Mutations in a minibinder modelled against a bacterial CheW-like domain-containing protein

Target sequence: MDVAAQPQQSIHLIEIPTDRLPLLVPSATIAEVVNVGELSPLPLAPPWVLGVIGWRTKAVVVVSFEALLAGAITMPGPRSKIIVFYPLPGADDGGFFGVLSTRDPQPHVIDSNSDLVPNAAGAVESDYVAATVKLREKTLLIPDMGALKTVFYP

Starting binder sequence: GYRRFLREFLREFMRAGRDLDALRRLARRLIREFRREIERRERSGSSSPEEIREAREVLREMERAFEKAKGAPPDPRELLFFGIKFYMTTL

In silico complex, binder last:
């Protein structure tokens, strides 16, 4: 076997489907993928906050990232999941938070030989998007994790 | 800081397109800034010795990819991979 033809470095990512463009996040940031149960309303929250769930004795706020970007309300469907994230780095008083996944999330292992390229033509302009990329035929959004800290830990 | 540099790097990479000189400058900046961040974390003790060792292995791979003696231009796919990797792994 010609091991020299294989890259030595890879990254493990999770694709989070939405009704528009899926997200791409590091696998290590995800604590658990859970079924959407009952979401408790959070009065006066922005429309992109879907509610709160109880998870492992914690209250976890759940958002729709695509609603954050577009302002449109996205509701869970029959195949939806909640992706529970570990607290973001540098937010010492931050907690776990959830992001709506409209379908089962999909793992990806990416290396320097993968067909991951920038997608300038499909670029999404948002404070919450660090990059818009293309993997094979699919356009995906890389969230700006620093900007998300201000959303989840105001 | 380093995280702000990585966000700006991704934006500049998206704009560079097929401009080989811009890609070469971006590759050199990425290597330089990553080396500095490794050194900062090693001095401060904010990363474990194992994390530092792993980061230096990544740096070596990146140097092999972009600092070739033959002067070959950086492969845009490899450059994007490293930019995204660093942005998403926080080191």
């Amino acid at each position: 076997m010609d091991v020299a033809a294989q890259p030595q470095q890879s990254i493990h990512l999770i694709e989070i489907p939405t009704d528009r463009l899926p997200l791409l996040v590091p696998s290590a940031t995800i604590a658990e993928v859970v079924n959407v149960g009952e979401l408790s309303p959070l009065p006066l929250a922005p429309p992109w906050v879907l509610g709160v769930i109880g998870w492992r004795t914690k209250a976890v706020v759940v958002v729709s990232f695509e609603a954050l970007l577009a302002g449109a309300i996205t509701m869970p469907g029959p195949r939806s999941k909640i992706i529970v994230f570990y607290p973001l780095p540098g937010a010492d008083d931050g907690g776990f938070f959830g992001v709506l996944s409209t379908r089962d999330p999909q793992p990806h292992v990416i290396d320097s030989n993968s067909d991951l390229v920038p997608n300038a033509a499909g670029a999404v302009e948002s404070d919450y998007v660090a990059a818009t990329v293309k993997l094979r035929e699919k356009t995906l959004l890389i969230p700006d994790m620093g900007a998300l800290k201000t959303v989840f830990y105001p | 800081g380093y995280r702000r540099f990585l966000r700006e790097f991704l934006r500049e990479f998206m704009r560079a397109g097929r401009d080989l000189d811009a890609l070469r400058r971006l590759a050199r900046r990425l290597i330089r800034e990553f080396r500095r961040e490794i050194e900062r974390r090693e001095r401060s003790g904010s990363s474990s010795p194992e994390e530092i060792r792993e980061a230096r292995e990544v740096l070596r791979e990146m140097e092999r990819a972009f600092e070739k003696a033959k002067g070959a231009p950086p492969d845009p796919r490899e450059l994007l991979f490293f930019g995204i990797k660093f942005y998403m792994t926080t080191l």

The 91-residue helical binder met the target mainly through helix 4, which lay across a largely hydrophobic patch formed by target I11, L13, V25, L116, V117 and I142 and their neighbors. Binder helix 1 reached target P118 and D144, while helix 3 touched target Q9. All structures and binding changes were computed by a model that assesses predicted interfaces, and none was measured. Each round mutated the best design so far, called the template.

Round 1 introduced M14A in helix 1, and predicted binding was about unchanged. The methionine had rested against target P118, N119 and T132, whereas alanine made no steady contact. This packing therefore appeared dispensable, and the starting design remained the template.

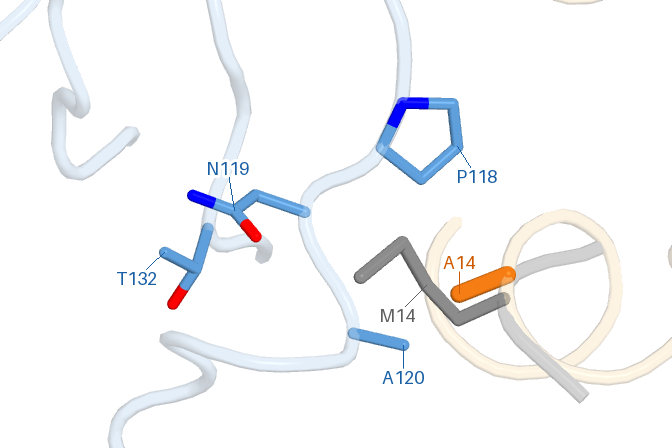
Binder M14A beside target P118, N119, A120 and T132, with the old side chain gray, the new one orange and target residues blue. Here and below, any dashes link polar atoms that lie close in one sampled model; only those that persist from model to model count as bonds in the text.

Round 2 combined M14E with A65T in helix 3, leaving the modelled interaction much as it was. Glutamate kept the contact with target P118, gave up N119 and T132, and both touched A120 and hydrogen-bonded to its backbone. Neither residue at binder position 65 engaged the target. Position 14 seemed exposed enough to accept a charge, but neither mutation was kept.

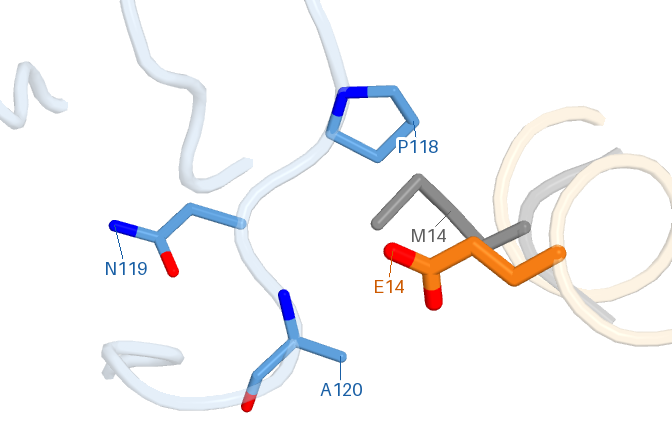
M14E near target P118, N119 and A120, with the earlier binder superimposed on the new pose.

In round 3, L80M and F81Y in helix 4 gave a predicted loss. Binder L80 had fitted against target L116, V117 and P118, and F81 against Q9 to I11 and I110 to S112. The variant could not be placed reliably. A more flexible chain at 80 or an added hydroxyl at 81 may have disturbed a close fit.

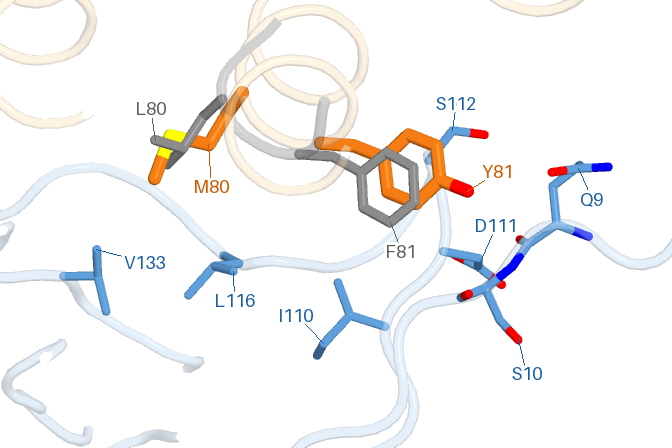
L80M and F81Y among target Q9, S10, I110, D111, S112, L116 and V133.

Round 4 paired L10K in helix 1 with L80D and was computed to be unfavorable. Binder L10 had only grazed target A130 and A131, while L80 sat on the hydrophobic patch. No dependable pose emerged. Burying aspartate there would plausibly be costly, although the lysine could also have disrupted the binder's own packing.

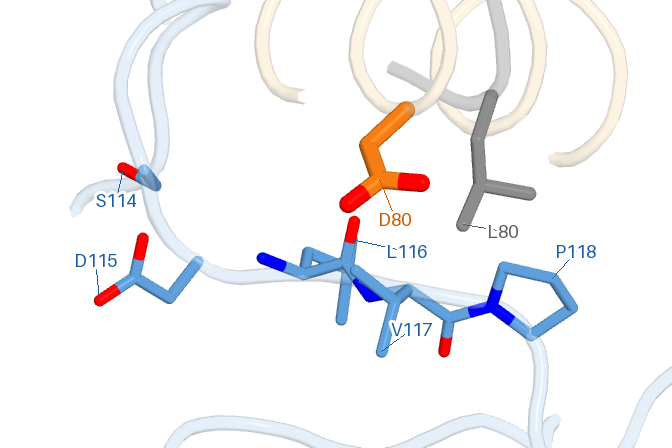
L80D beside target S114 to P118, with the variant overlaid on the earlier design's pose.

Round 5 tested E78L in helix 4, with no appreciable change in predicted binding. Glutamate had brushed target S112, and leucine packed against it more fully. A small polar serine probably offered little hydrophobic surface to bury, and the template was retained.

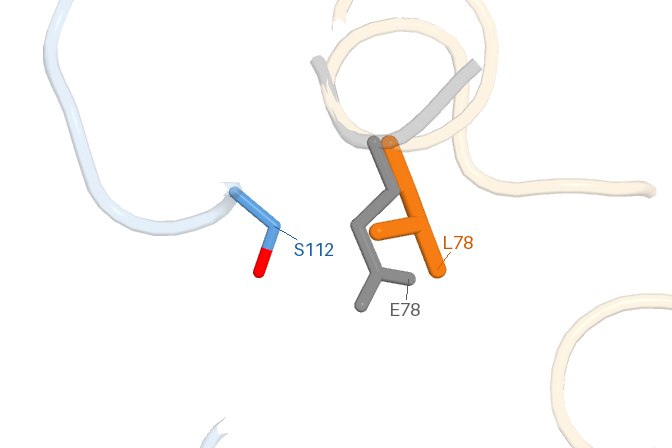
E78L next to target S112.

With R77Y and E78H in round 6, the modelled interaction got weaker. Binder R77 had formed a salt bridge with target D115 and leaned on V117, and the variant's placement was uncertain. Tyrosine could not supply that charge pairing, a possible explanation, though the histidine near target S112 was not tested separately.

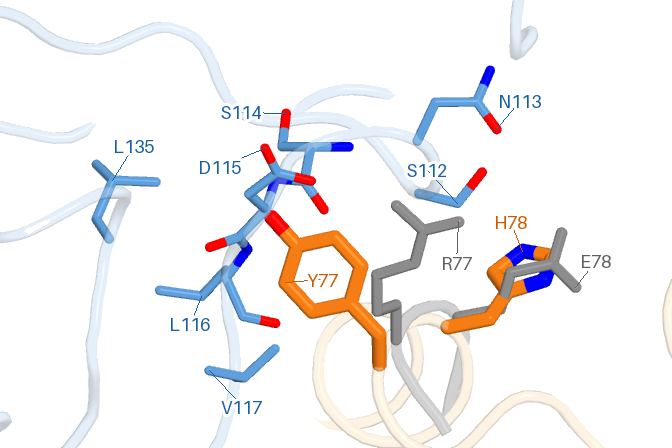
R77Y and E78H near target S112 to V117, with the variant superimposed on the earlier design's pose.

Round 7 made K85Y and M88L in helix 4, and a predicted loss followed. Binder K85 had hydrogen-bonded to the backbone of target S10 and touched I11, while M88 nestled among L13, V25, P26 and I142. The model found no trustworthy arrangement for the variant. Branched leucine may have fitted that hollow less well than flexible methionine, or tyrosine may have failed to replace the lysine's bond.

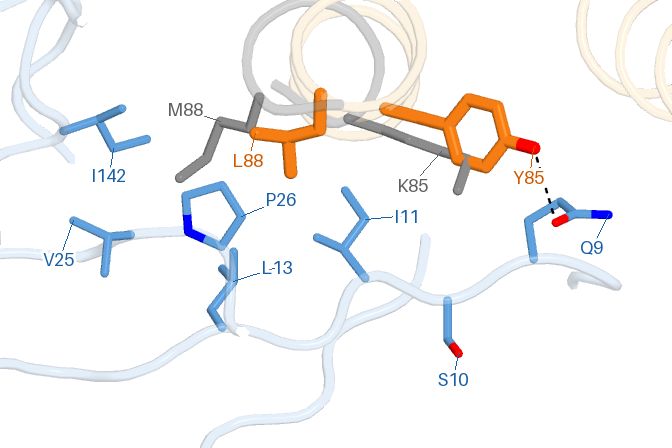
K85Y and M88L with target Q9, S10, I11, L13, V25, P26 and I142.

In round 8, L6F in helix 1 and E61Q in helix 3 were computed to be roughly neutral. Phenylalanine reached target A130 and A131, where leucine had made no lasting contact. Glutamine stayed against target Q9, hydrogen-bonding to that residue where glutamate had bonded to its backbone. Elsewhere, helix 1 gained contacts and helix 4 lost some, so the changes may have offset each other. The template stayed the same.

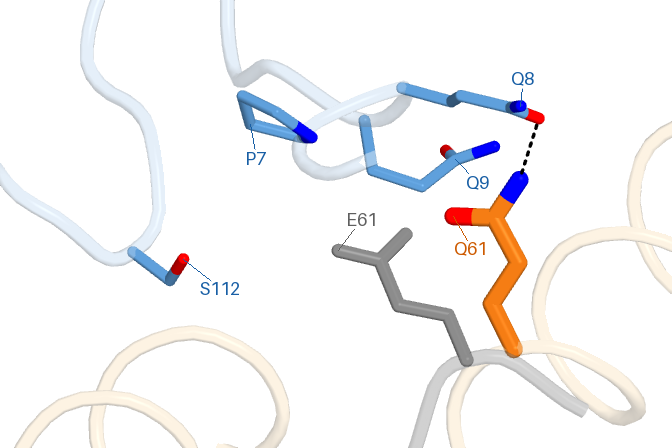
E61Q beside target P7, Q8, Q9 and S112.

Round 9 brought R7Y and F13A into helix 1, and the pair was computed to be unfavorable. Binder R7 had made a salt bridge with target D144, and F13 had lain against P118. The resulting complex was poorly defined. Losing the charge pair or shrinking residue 13 to a methyl group could each have contributed.

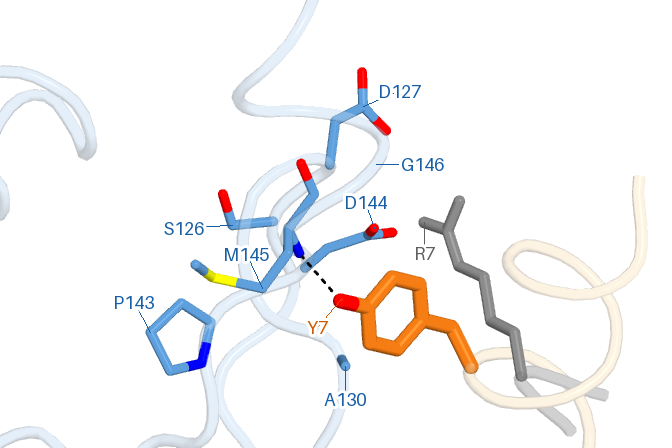
R7Y near target S126, D127, A130 and P143 to G146.

Round 10 joined M14E to Y87F in helix 4 and weakened the modelled interaction. Binder Y87 had packed against target A130 and I142 and hydrogen-bonded to the M145 backbone. The variant had no reliable pose. Since M14E had been tolerated in round 2, removal of the tyrosine hydroxyl was the likelier cause.

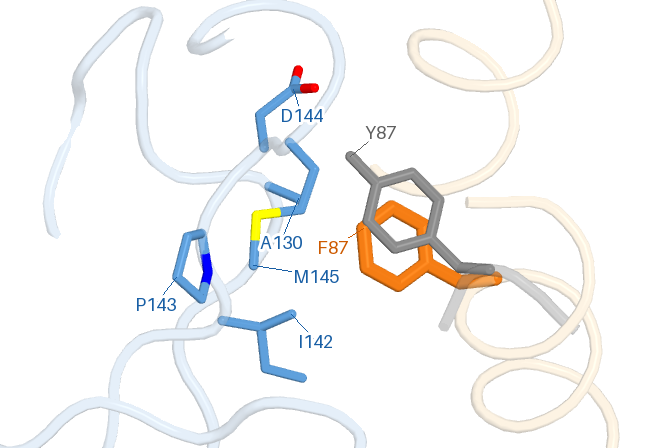
Y87F beside target A130 and I142 to M145.

Predicted binding held about steady with E78K in round 11. Lysine lay more closely against target S112 than glutamate had, as leucine did earlier. Even a reversal of charge thus seemed to matter little at this edge of the site, and the mutation was not retained.

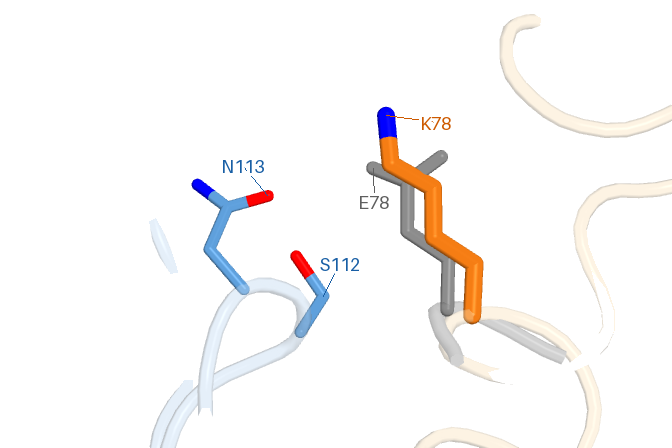
E78K next to target S112 and N113.

Round 12, E57D in helix 3 with Y87R, produced a predicted loss. Binder E57 had scarcely reached target Q9, so the change at the more closely engaged position 87 was the stronger suspect. No credible pose was obtained. Arginine can donate hydrogen bonds, but it may have been a poor substitute for an aromatic ring against target A130 and I142.

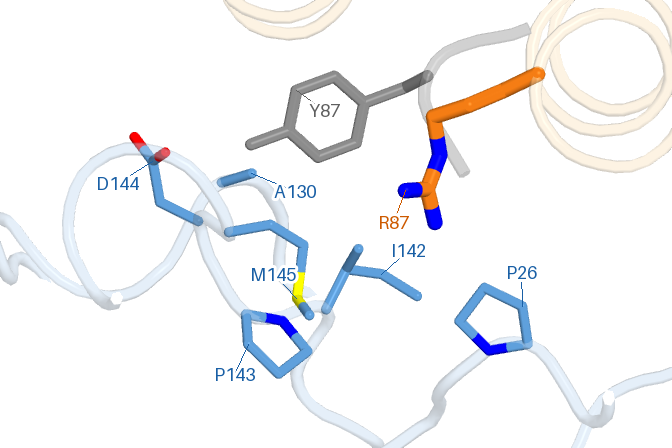
Y87R near target P26, A130 and I142 to M145, with the variant overlaid on the earlier design's pose.

In round 13, R77E together with Y87F made the modelled interaction weaker. Glutamate replaced the salt-bridge partner of target D115 with a like charge, and phenylalanine lacked the hydroxyl presumed to bond to the M145 backbone. The binder's position was again unresolved, and either change could have been responsible.

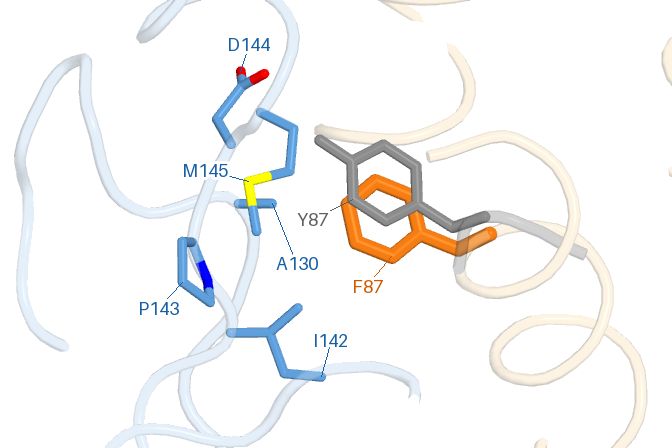
Y87F with target A130, I142, P143, D144 and M145.

Round 14 examined E61Q alone, which left predicted binding essentially level. Glutamine still packed against target Q9 but lost the backbone hydrogen bond, while binder R77 gained bonds to the backbones of target N113 and S114. The charge at 61 appeared unnecessary, and the starting design was still the template.

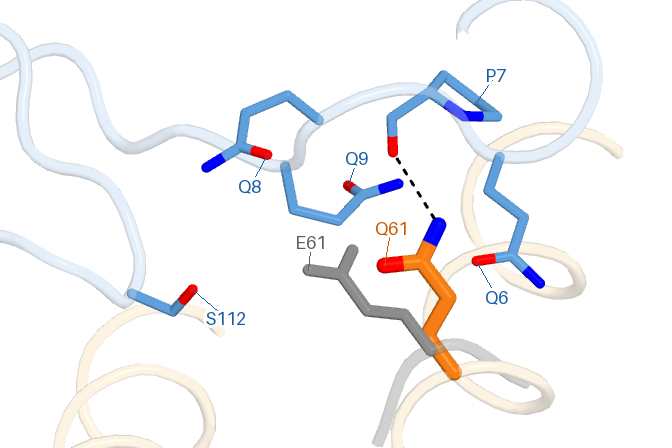
E61Q beside target Q6 to Q9 and S112.

Round 15 combined K68R in helix 3 with E78P and yielded a predicted gain. Neither residue at 68 made steady contact with the target, and proline, like glutamate, only skimmed target S112. Binder E61 gained a hydrogen bond to the target Q8 backbone, while binder I84 lost contact with L116. These shifts did not clearly explain the result. Removing the charge at 78 seemed insufficient, given E78L and E78K. Proline might have stiffened the first turn of helix 4, but its effect was not separated from that of K68R. Both mutations entered the template.

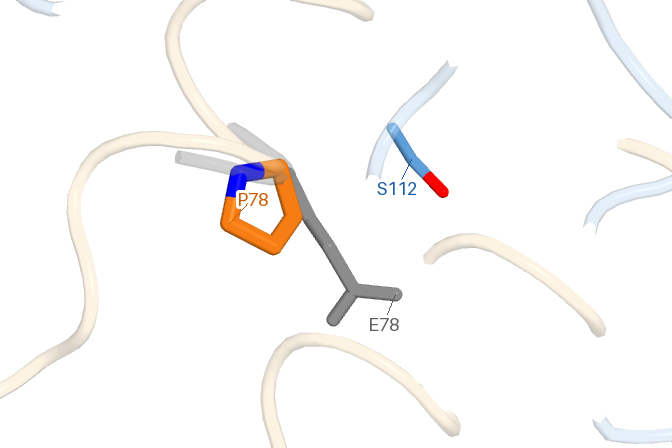
E78P next to target S112.

Round 16 added F13L in helix 1 to that template, and the modelled interaction became much stronger. Phenylalanine had packed against target P118, whereas leucine hardly reached it, so direct contact did not account for the gain. A smaller but still substantial hydrophobic side chain may have let the helices settle better against the target. Alanine, tried only alongside R7Y, gave no support for shrinking it further. F13L was kept.

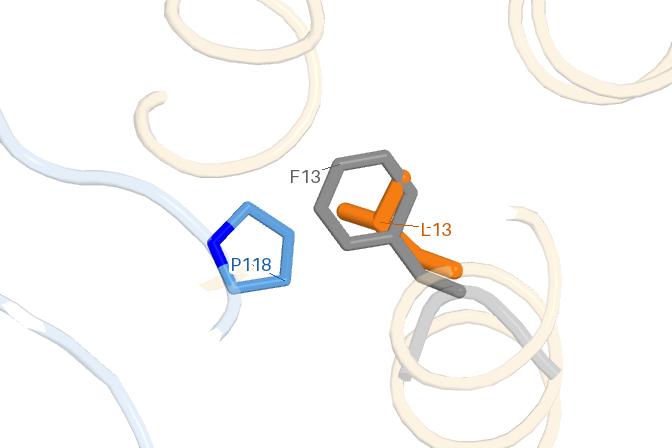
F13L next to target P118.

The best design overall carried F13L, K68R and E78P, and showed a large predicted gain over the start, with a confidently modelled interface.

Final binder sequence: GYRRFLREFLRELMRAGRDLDALRRLARRLIREFRREIERRERSGSSSPEEIREAREVLREMERAFERAKGAPPDPRPLLFFGIKFYMTTL

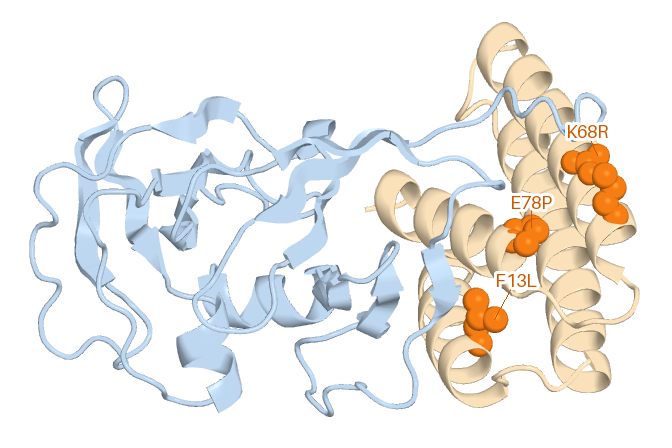
The whole final complex, with the target pale blue, the binder pale orange and side chains that differ from the start shown as orange spheres.

Taken together, the predictions favored a hydrophobic face on binder helix 4. In the final model, L80 lay against target L116 to P118 and V133, F81 against Q9 to I11 and I110 to S112, I84 against I142, and M88 among L13, V25, P26 and I142. Around this face they favored tyrosine at binder position 87, bonding to target D144 and the M145 backbone, and arginine at 7, paired with D144. Binder R77 and K85 also seemed worth keeping, although they finally only packed against target V117 and Q9, respectively. Evidence on these positions came from contacts and paired mutations, so individual requirements remained inferences.

The predictions also favored leucine over phenylalanine at binder position 13, and R68 and P78 as a pair. Positions 14 and 61 tolerated substitution, and extra packing on target S112 brought no computed benefit. The changes to avoid were those that accompanied predicted losses: a charge at 80, even conservative replacements on the hydrophobic face, removal of either interface arginine, and replacement of Y87.